Mutating a nanobody against antibiotic biosynthesis monooxygenase

The target is antibiotic biosynthesis monooxygenase from Actinomycetaceae: MTFVNICALSYPQGAEKMIEERFAHRAEMVDTMEGFRAFKLLRPVEGENRYYVVTEWESEEAFNKYMEWRDTRPDPAKQPQNTGMEITLMNFETVEDTEVAGK

The starting nanobody, numbered sequentially like the target, is: QVQLVESGGSLVQPGGSLRLSCAASGRTLSNAIIGWFRQAPGKEREFVAAIYMRTGRTNYADSAKGRFTLSRDNTKNTVYLQMNSLKPDDTAVYYCAAEIRVPGLDDDFIVPYWGQGTQVTVSS

Co-folded model of the target and the binder:
């Protein structure tokens, strides 16, 4: 049973290109973490107006270790830049995971 | 939505103490870095101290080190700044801020939230 974290990003009009370019050039350190399985950036099309940043993990413990590792990085607090964005974090467990046969 | 409410600002004498509180709302605060900034009249806002809500790791500005102590109460989603040995130079509006990190990006792509500020005045 895998663990899925979704970060929903509200964004100001005109920020779409910046968001997508930033994720296209991400450092991919998360890809090296033990228990990491997948990353997706989802652009809203209909029924939702936020970008979804999706990470999938072998377990919640794996995700928590990643987030704790983030706390060990040198990141001295400075005046935060106002991005005009808002964030909602949502956590899930996968209960059904079906492959498409004969792809 | 994250909302931050500061309290505890007051007038105190030099050498005195104050405890500031920042009450935060939001279900994702375990991923947050919550910090204090201050702005004196005519000066730019400056960093004072921050705490990582997941691990309890703290960072202090040089001006705060040894005099100020951060602590947290995760059951109340509240961060406290204990300020001791206060000096007139500590007079400022103190702002609470939260920086919520985006999982999947390991650099400075964060979403900031600010409180309204609380006034601290150190004067005889």
């Amino acid at each position: 049973m895998t663990f899925v974290n979704i970060c929903a990003l509200s964004y100001p009009q005109g920020a779409e290109k910046m968001i997508e370019e930033r994720f296209a050039h991400r450092a991919e350190m998360v890809d090296t973490m033990e228990g990491f399985r997948a990353f997706k950036l989802l652009r809203p099309v209909e029924g939702e107006n936020r970008y979804y940043v999706v990470t999938e993990w072998e377990s919640e413990e794996a995700f928590n270790k990643y987030m704790e590792w983030r706390d060990t990085r040198p990141d001295p607090a400075k005046q935060p830049q106002n991005t005009g964005m808002e964030i909602t974090l949502m956590n899930f467990e996968t209960v059904e995971d079906t492959e498409v046969a004969g792809k | 939505q994250v909302q931050l409410v500061e309290s505890g600002g007051s007038l105190v004498q030099p050498g005195g103490s104050l405890r500031l509180s920042c009450a935060a709302s939001g279900r994702t605060l375990s991923n947050a870095i919550i910090g204090w900034f201050r702005q004196a009249p005519g000066k730019e806002r400056e960093f004072v101290a921050a705490i990582y809500m997941r691990t309890g790791r703290t960072n202090y500005a040089d001006s705060a080190k040894g005099r100020f102590t951060l602590s947290r109460d995760n059951t109340k989603n509240t961060v406290y700044l204990q300020m001791n040995s206060l000096k007139p130079d500590d007079t400022a509006v103190y702002y609470c801020a939260a920086e919520i990190r985006v999982p999947g990006l390991d650099d400075d792509f964060i979403v900031p939230y600010w409180g309204q500020g609380t006034q601290v005045t150190v004067s005889s």

All structures and changes in binding described here are predictions rather than measurements.

The first variant is Y52V, in CDR2, where the tyrosine rests against target D71. The substitution greatly reduces predicted affinity. No reliable binding pose emerges, so the contacts offer no explanation, and the starting design stays.

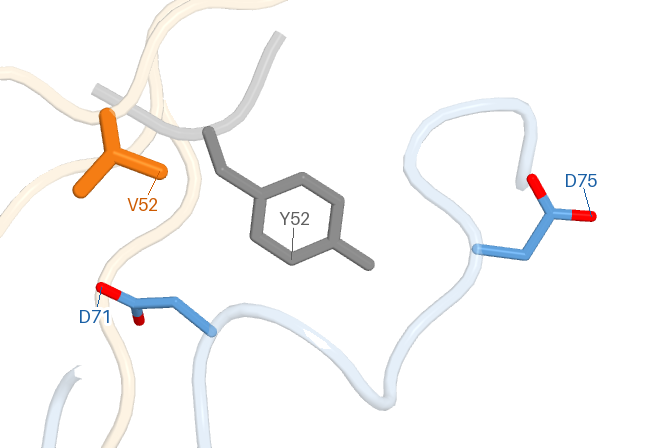
Y52V near target D71 and D75, with the old side chain gray, the new one orange and target residues blue. Here and below, any dashes link polar atoms that lie close in one sampled model; only those that persist from model to model count as bonds in the text.

R101L/I110N changes CDR3. Binder R101 forms a salt bridge with target D71 but lies against the like-charged R70, while binder I110 only grazes target T83. Introduced together, the mutations improve predicted affinity, making this the best design so far. L101 lies against target M67, R70 and D71, and N110 hydrogen-bonds to R70. Relieving charge repulsion and adding a polar partner for that arginine could both help, though their effects are not separated.

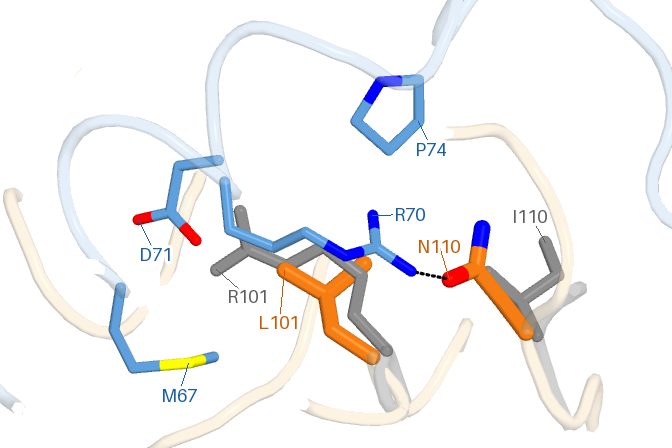
R101L/I110N with target M67, R70, D71 and P74.

Y52W enlarges the CDR2 ring that touches target D71. The sequence containing it is predicted to bind more loosely and is set aside. The tryptophan also reaches target P76, but binder I33 leaves target P74 and the new hydrogen bond from N110 disappears. The extra bulk may shift neighboring contacts.

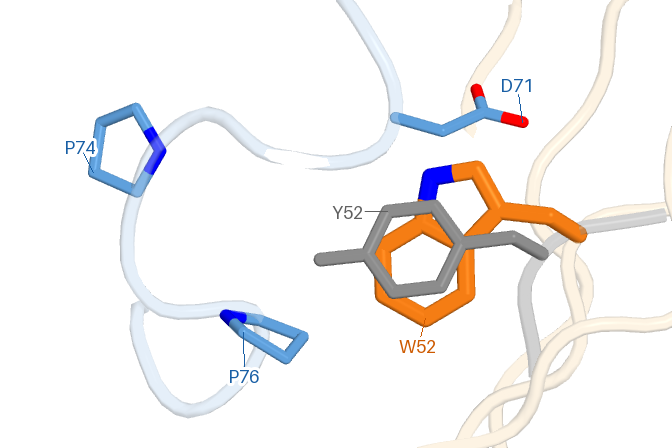
Y52W with target D71, P74 and P76.

I100A/L101K alters adjacent CDR3 residues, the isoleucine touching target I87 and the leucine touching M67, R70 and D71. Carrying both, the nanobody is expected to bind more weakly than the best design so far. A100 still reaches target I87, while K101 keeps M67 and R70 but loses D71. A positive charge is back beside the target's arginine and alanine offers less hydrophobic surface; either could be responsible.

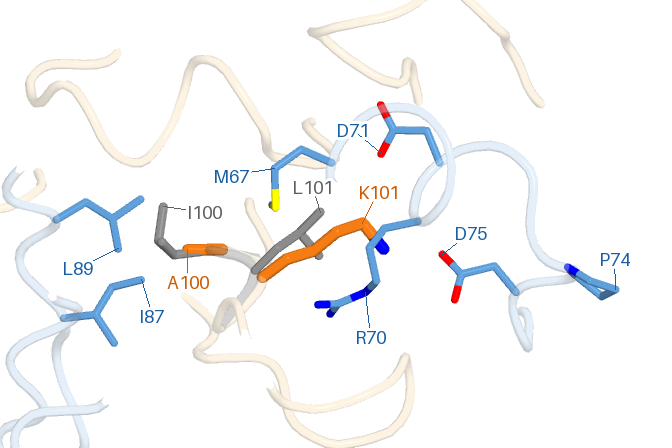
I100A/L101K with target M67, R70, D71, I87 and L89.

I100P puts proline at the same CDR3 contact with target I87. Due to this mutation, the modelled interaction is severely undermined, and the isoleucine stays. The complex cannot be modelled with confidence. Proline restricts the backbone and removes an amide hydrogen, which might disturb the loop's shape.

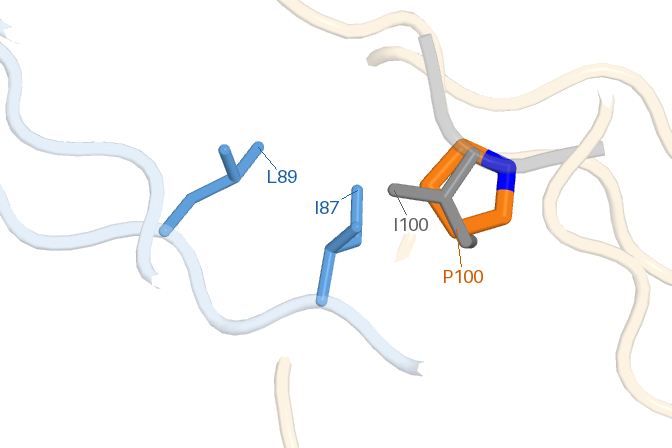
I100P with target I87 and L89.

N31E adds a negative charge in CDR1, where the asparagine touches target L89. The substitution lowers predicted affinity and is dropped. Glutamate keeps that contact, but binder L101 loses target M67, and the framework's R45 loses target Q79. A charge may be poorly suited to lying beside a leucine.

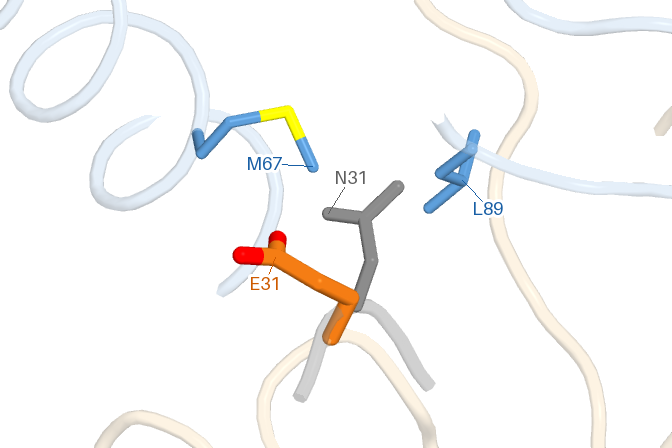
N31E with target M67 and L89.

L105M changes a CDR3 leucine that sits against target R22, F23 and R26, its backbone hydrogen-bonded to Y66 and R70. With methionine introduced, computed affinity improves, and this becomes the best design so far. M105 gives up target R26 and the Y66 bond but reaches F39 and V53, while binder D107 gains a salt bridge with target R73. The longer, flexible side chain probably fits further into the hydrophobic pocket between the target's helix and sheet.

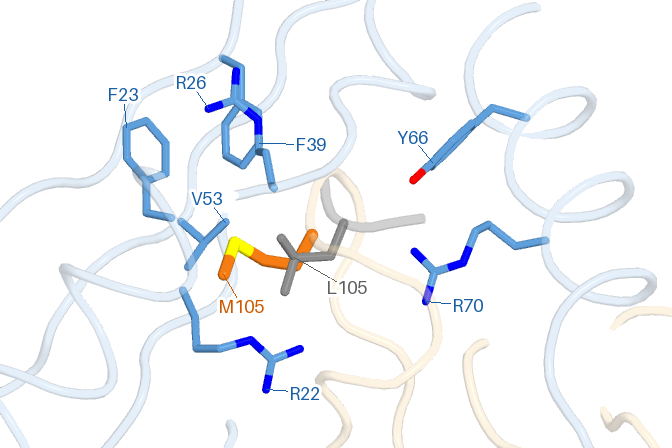
L105M with target R22, F23, R26, F39, V53, Y66 and R70.

Y52V/R57K/E99L spans CDR2 and CDR3. Binder Y52 now touches target D71 and P76 and hydrogen-bonds to the P74 backbone, R57 bonds to the D71 backbone, and E99 lies against P80. The sequence containing all three is predicted to bind more tightly and is carried forward. V52 keeps target D71, K57 has no lasting contact, and L99 meets both P74 and P80. Binder R54 also gains a salt bridge with target D71. Leucine plausibly suits the proline rings better than glutamate, but no mutation can be credited individually. Y52V alone was very costly in the starting design, so its effect seems to depend on its surroundings.

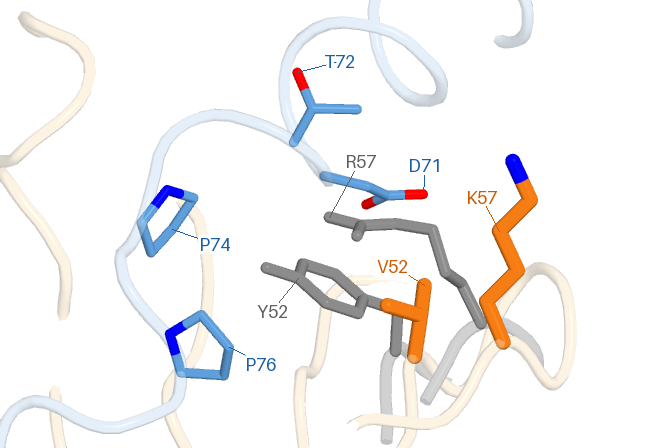
Y52V/R57K with target D71, T72, P74 and P76.

L99D/D106P changes that CDR3 leucine between target P74 and P80, along with an aspartate that pairs with target R22, touches R26 and bonds through its backbone to R70. Carrying these, the nanobody is predicted to be a far weaker binder than the best design so far. D99 falls away from the target, and P106 touches target R22, F23 and R26 without the salt bridge or backbone bond. Lost hydrophobic contact and lost charge pairing may both contribute.

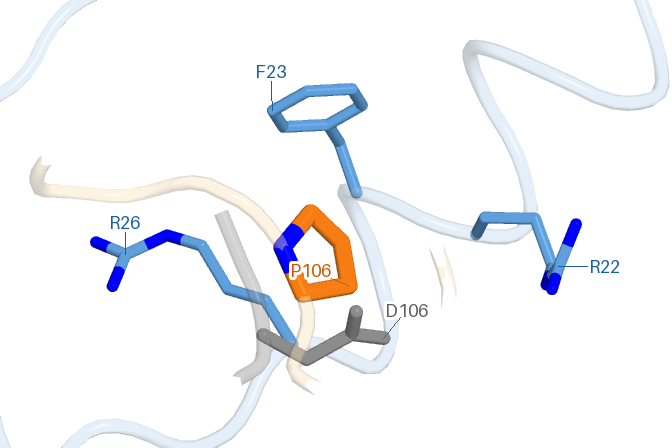
D106P with target R22, F23 and R26.

Y113V replaces a CDR3 tyrosine that lies along target E86 and I87, hydrogen-bonding to the glutamate and the isoleucine's backbone. The modelled interaction is undermined, and the tyrosine stays. V113 makes no persistent contact, probably because it is too short to reach this strand and has no polar group on its side chain.

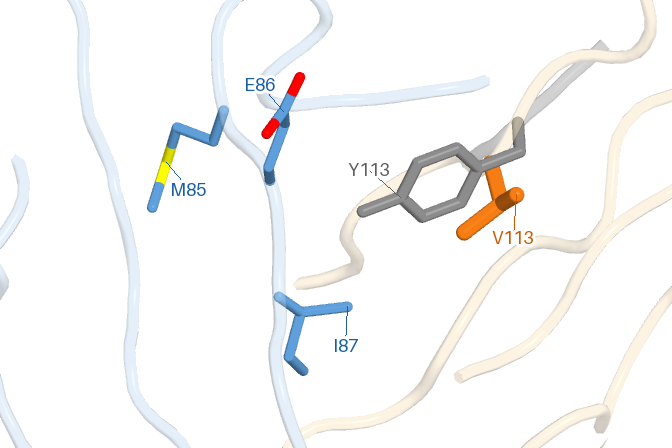
Y113V with target M85, E86 and I87.

L101P/V102I/D107P makes three changes in CDR3. Binder L101 touches target M67, R70 and D71; V102 touches C7 and V53; and D107 pairs with R73 and bonds through its backbone to R70. The substitutions sharply reduce predicted affinity and are discarded. I102 additionally reaches target L9, F23 and I87, but P101 loses D71 and P107 loses both polar interactions. The prolines may distort the loop, leaving the value of isoleucine alone unknown.

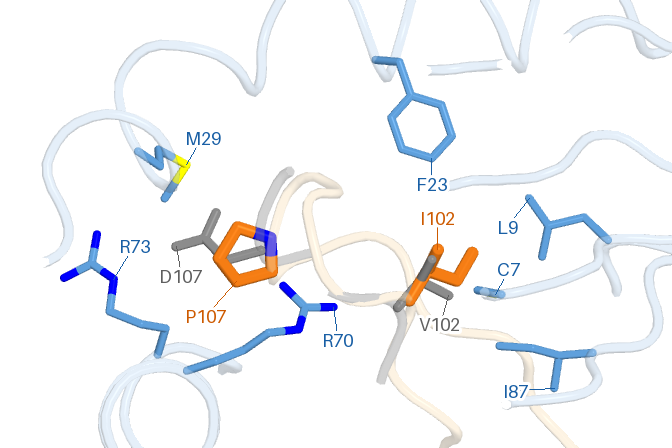
V102I/D107P with target C7, L9, F23, M29, R70, R73 and I87.

T55S removes a methyl group from a CDR2 residue that only brushes target D71. Introduced into the binder, it improves predicted affinity, giving a new best design so far. The serine holds no stable contact with the target, and the contacts do not explain the gain.

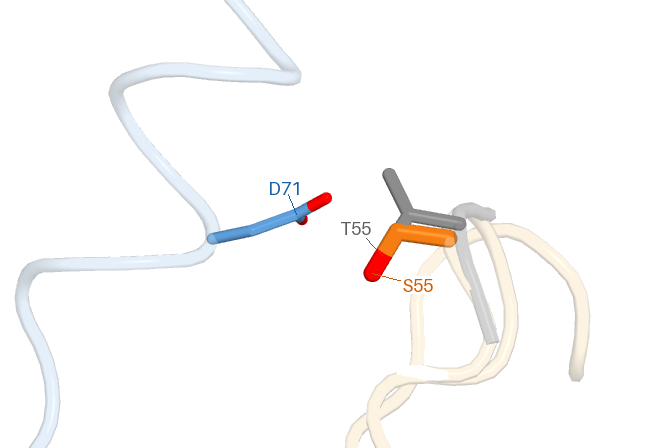
T55S with target D71.

D107H/F109W changes the CDR3 aspartate paired with target R73 and a phenylalanine nestled among target L9, M18, R22 and M85. The sequence containing them is expected to bind much more loosely and is not kept. H107 touches target R73 but loses the salt bridge and the backbone bond to R70. W109 trades target L9 for I19, and binder D108 loses its salt bridge with target R22. The missing negative charge, the larger ring or both may be the cause.

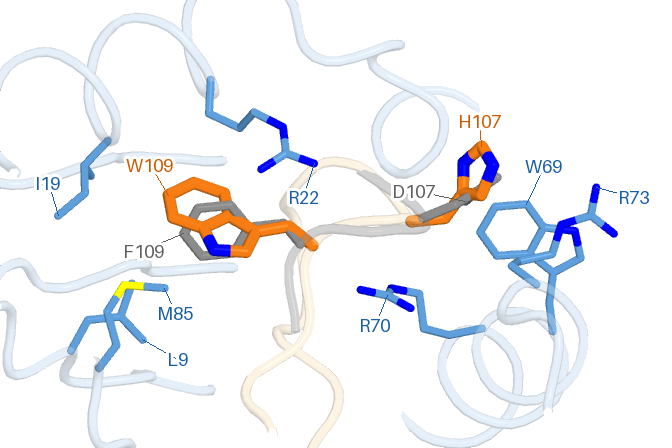
D107H/F109W with target L9, I19, R22, R70, R73 and M85.

R54K/V102S/D108Y alters the CDR2 arginine that touches target M67 and pairs with D71, the CDR3 valine against target C7 and V53, and the CDR3 aspartate paired with target R22. Carrying all three, the nanobody is predicted to bind far more weakly than the best design so far. No dependable pose is found. Serine in a hydrophobic site is a plausible liability, but the loss cannot be assigned to one mutation.

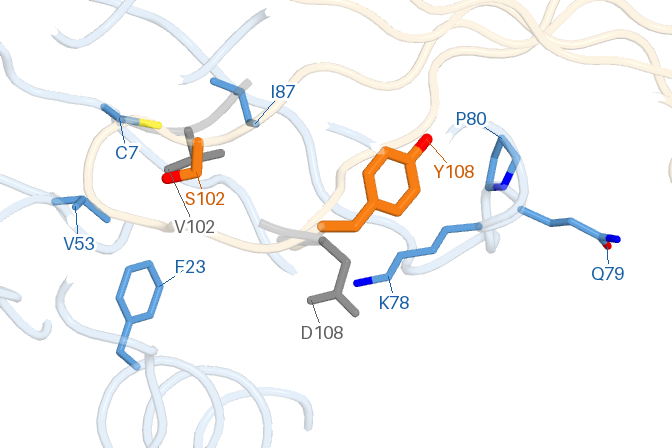
V102S/D108Y with target C7, F23, V53, K78, Q79, P80 and I87.

N31G/F109V shrinks the CDR1 residue touching target L89 and the CDR3 ring among target L9, M18, R22 and M85. Due to these mutations, the computed interaction is weakened, and neither is kept. G31 loses its contact, and V109 retains only target R22 and a backbone bond to R70. Valine probably underfills the pocket, though the glycine may share the cost.

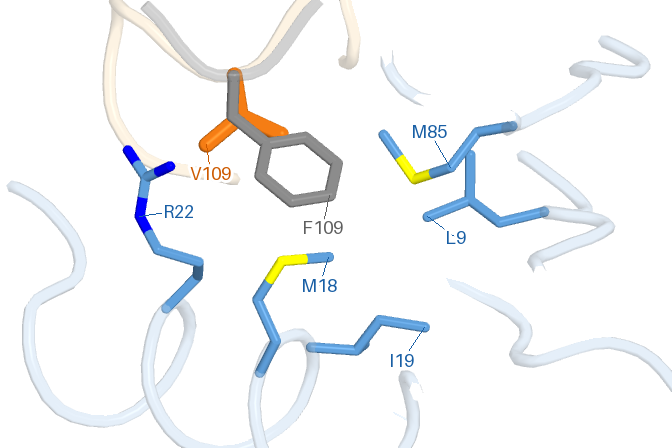
F109V with target L9, M18, I19, R22 and M85.

D108S removes the CDR3 charge paired with target R22. The substitution is roughly neutral for predicted affinity, so the aspartate stays. S108 hydrogen-bonds to the same arginine through both its side chain and its backbone, which may make up for the salt bridge.

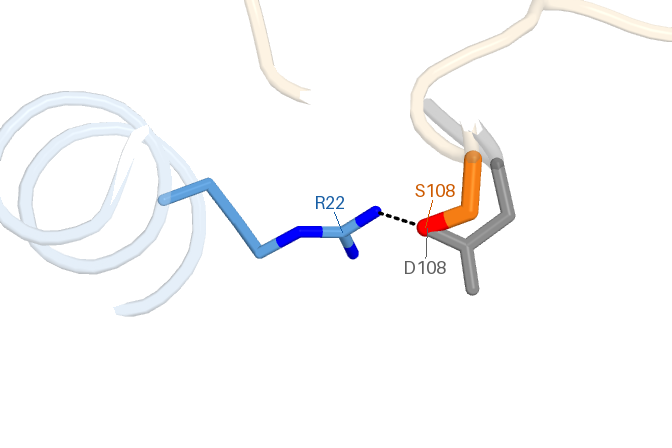
D108S with target R22.

The best design overall carries Y52V/T55S/R57K/E99L/R101L/L105M/I110N. It has a confidently modelled interface and is predicted to bind far better than the start.

Its sequence is: QVQLVESGGSLVQPGGSLRLSCAASGRTLSNAIIGWFRQAPGKEREFVAAIVMRSGKTNYADSAKGRFTLSRDNTKNTVYLQMNSLKPDDTAVYYCAALILVPGMDDDFNVPYWGQGTQVTVSS

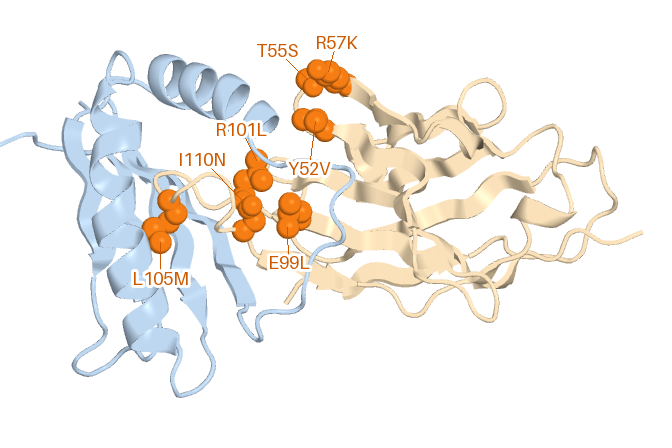
The final complex, with the target pale blue, the binder pale orange and side chains that differ from the start as orange spheres.

The predictions favor a binder whose CDR3 fills the target's hydrophobic pocket while pairing with the surrounding arginines. For the pocket, they favor binder V102 and P103 near target C7, a flexible methionine at 105 reaching target F39 and V53, and phenylalanine at 109 among target L9, M18 and M85. For target R22, R26, R70 and R73, they favor aspartates at binder 106 and 107, a neutral leucine at 101 and asparagine at 110, with either aspartate or serine at 108. Along the edges, binder L99 meets the target's proline-rich loop, I100 and Y113 hold the strand around target I87, and R54 pairs with target D71. Several of these preferences rest on mutations made together.

The predictions discourage positive charge beside target R70, glutamate at binder 31, tryptophan at 52 and valine at 113. Variants that resize binder F109 or add proline at 100, 101, 106 or 107 also fare worse, although only I100P shows this in isolation.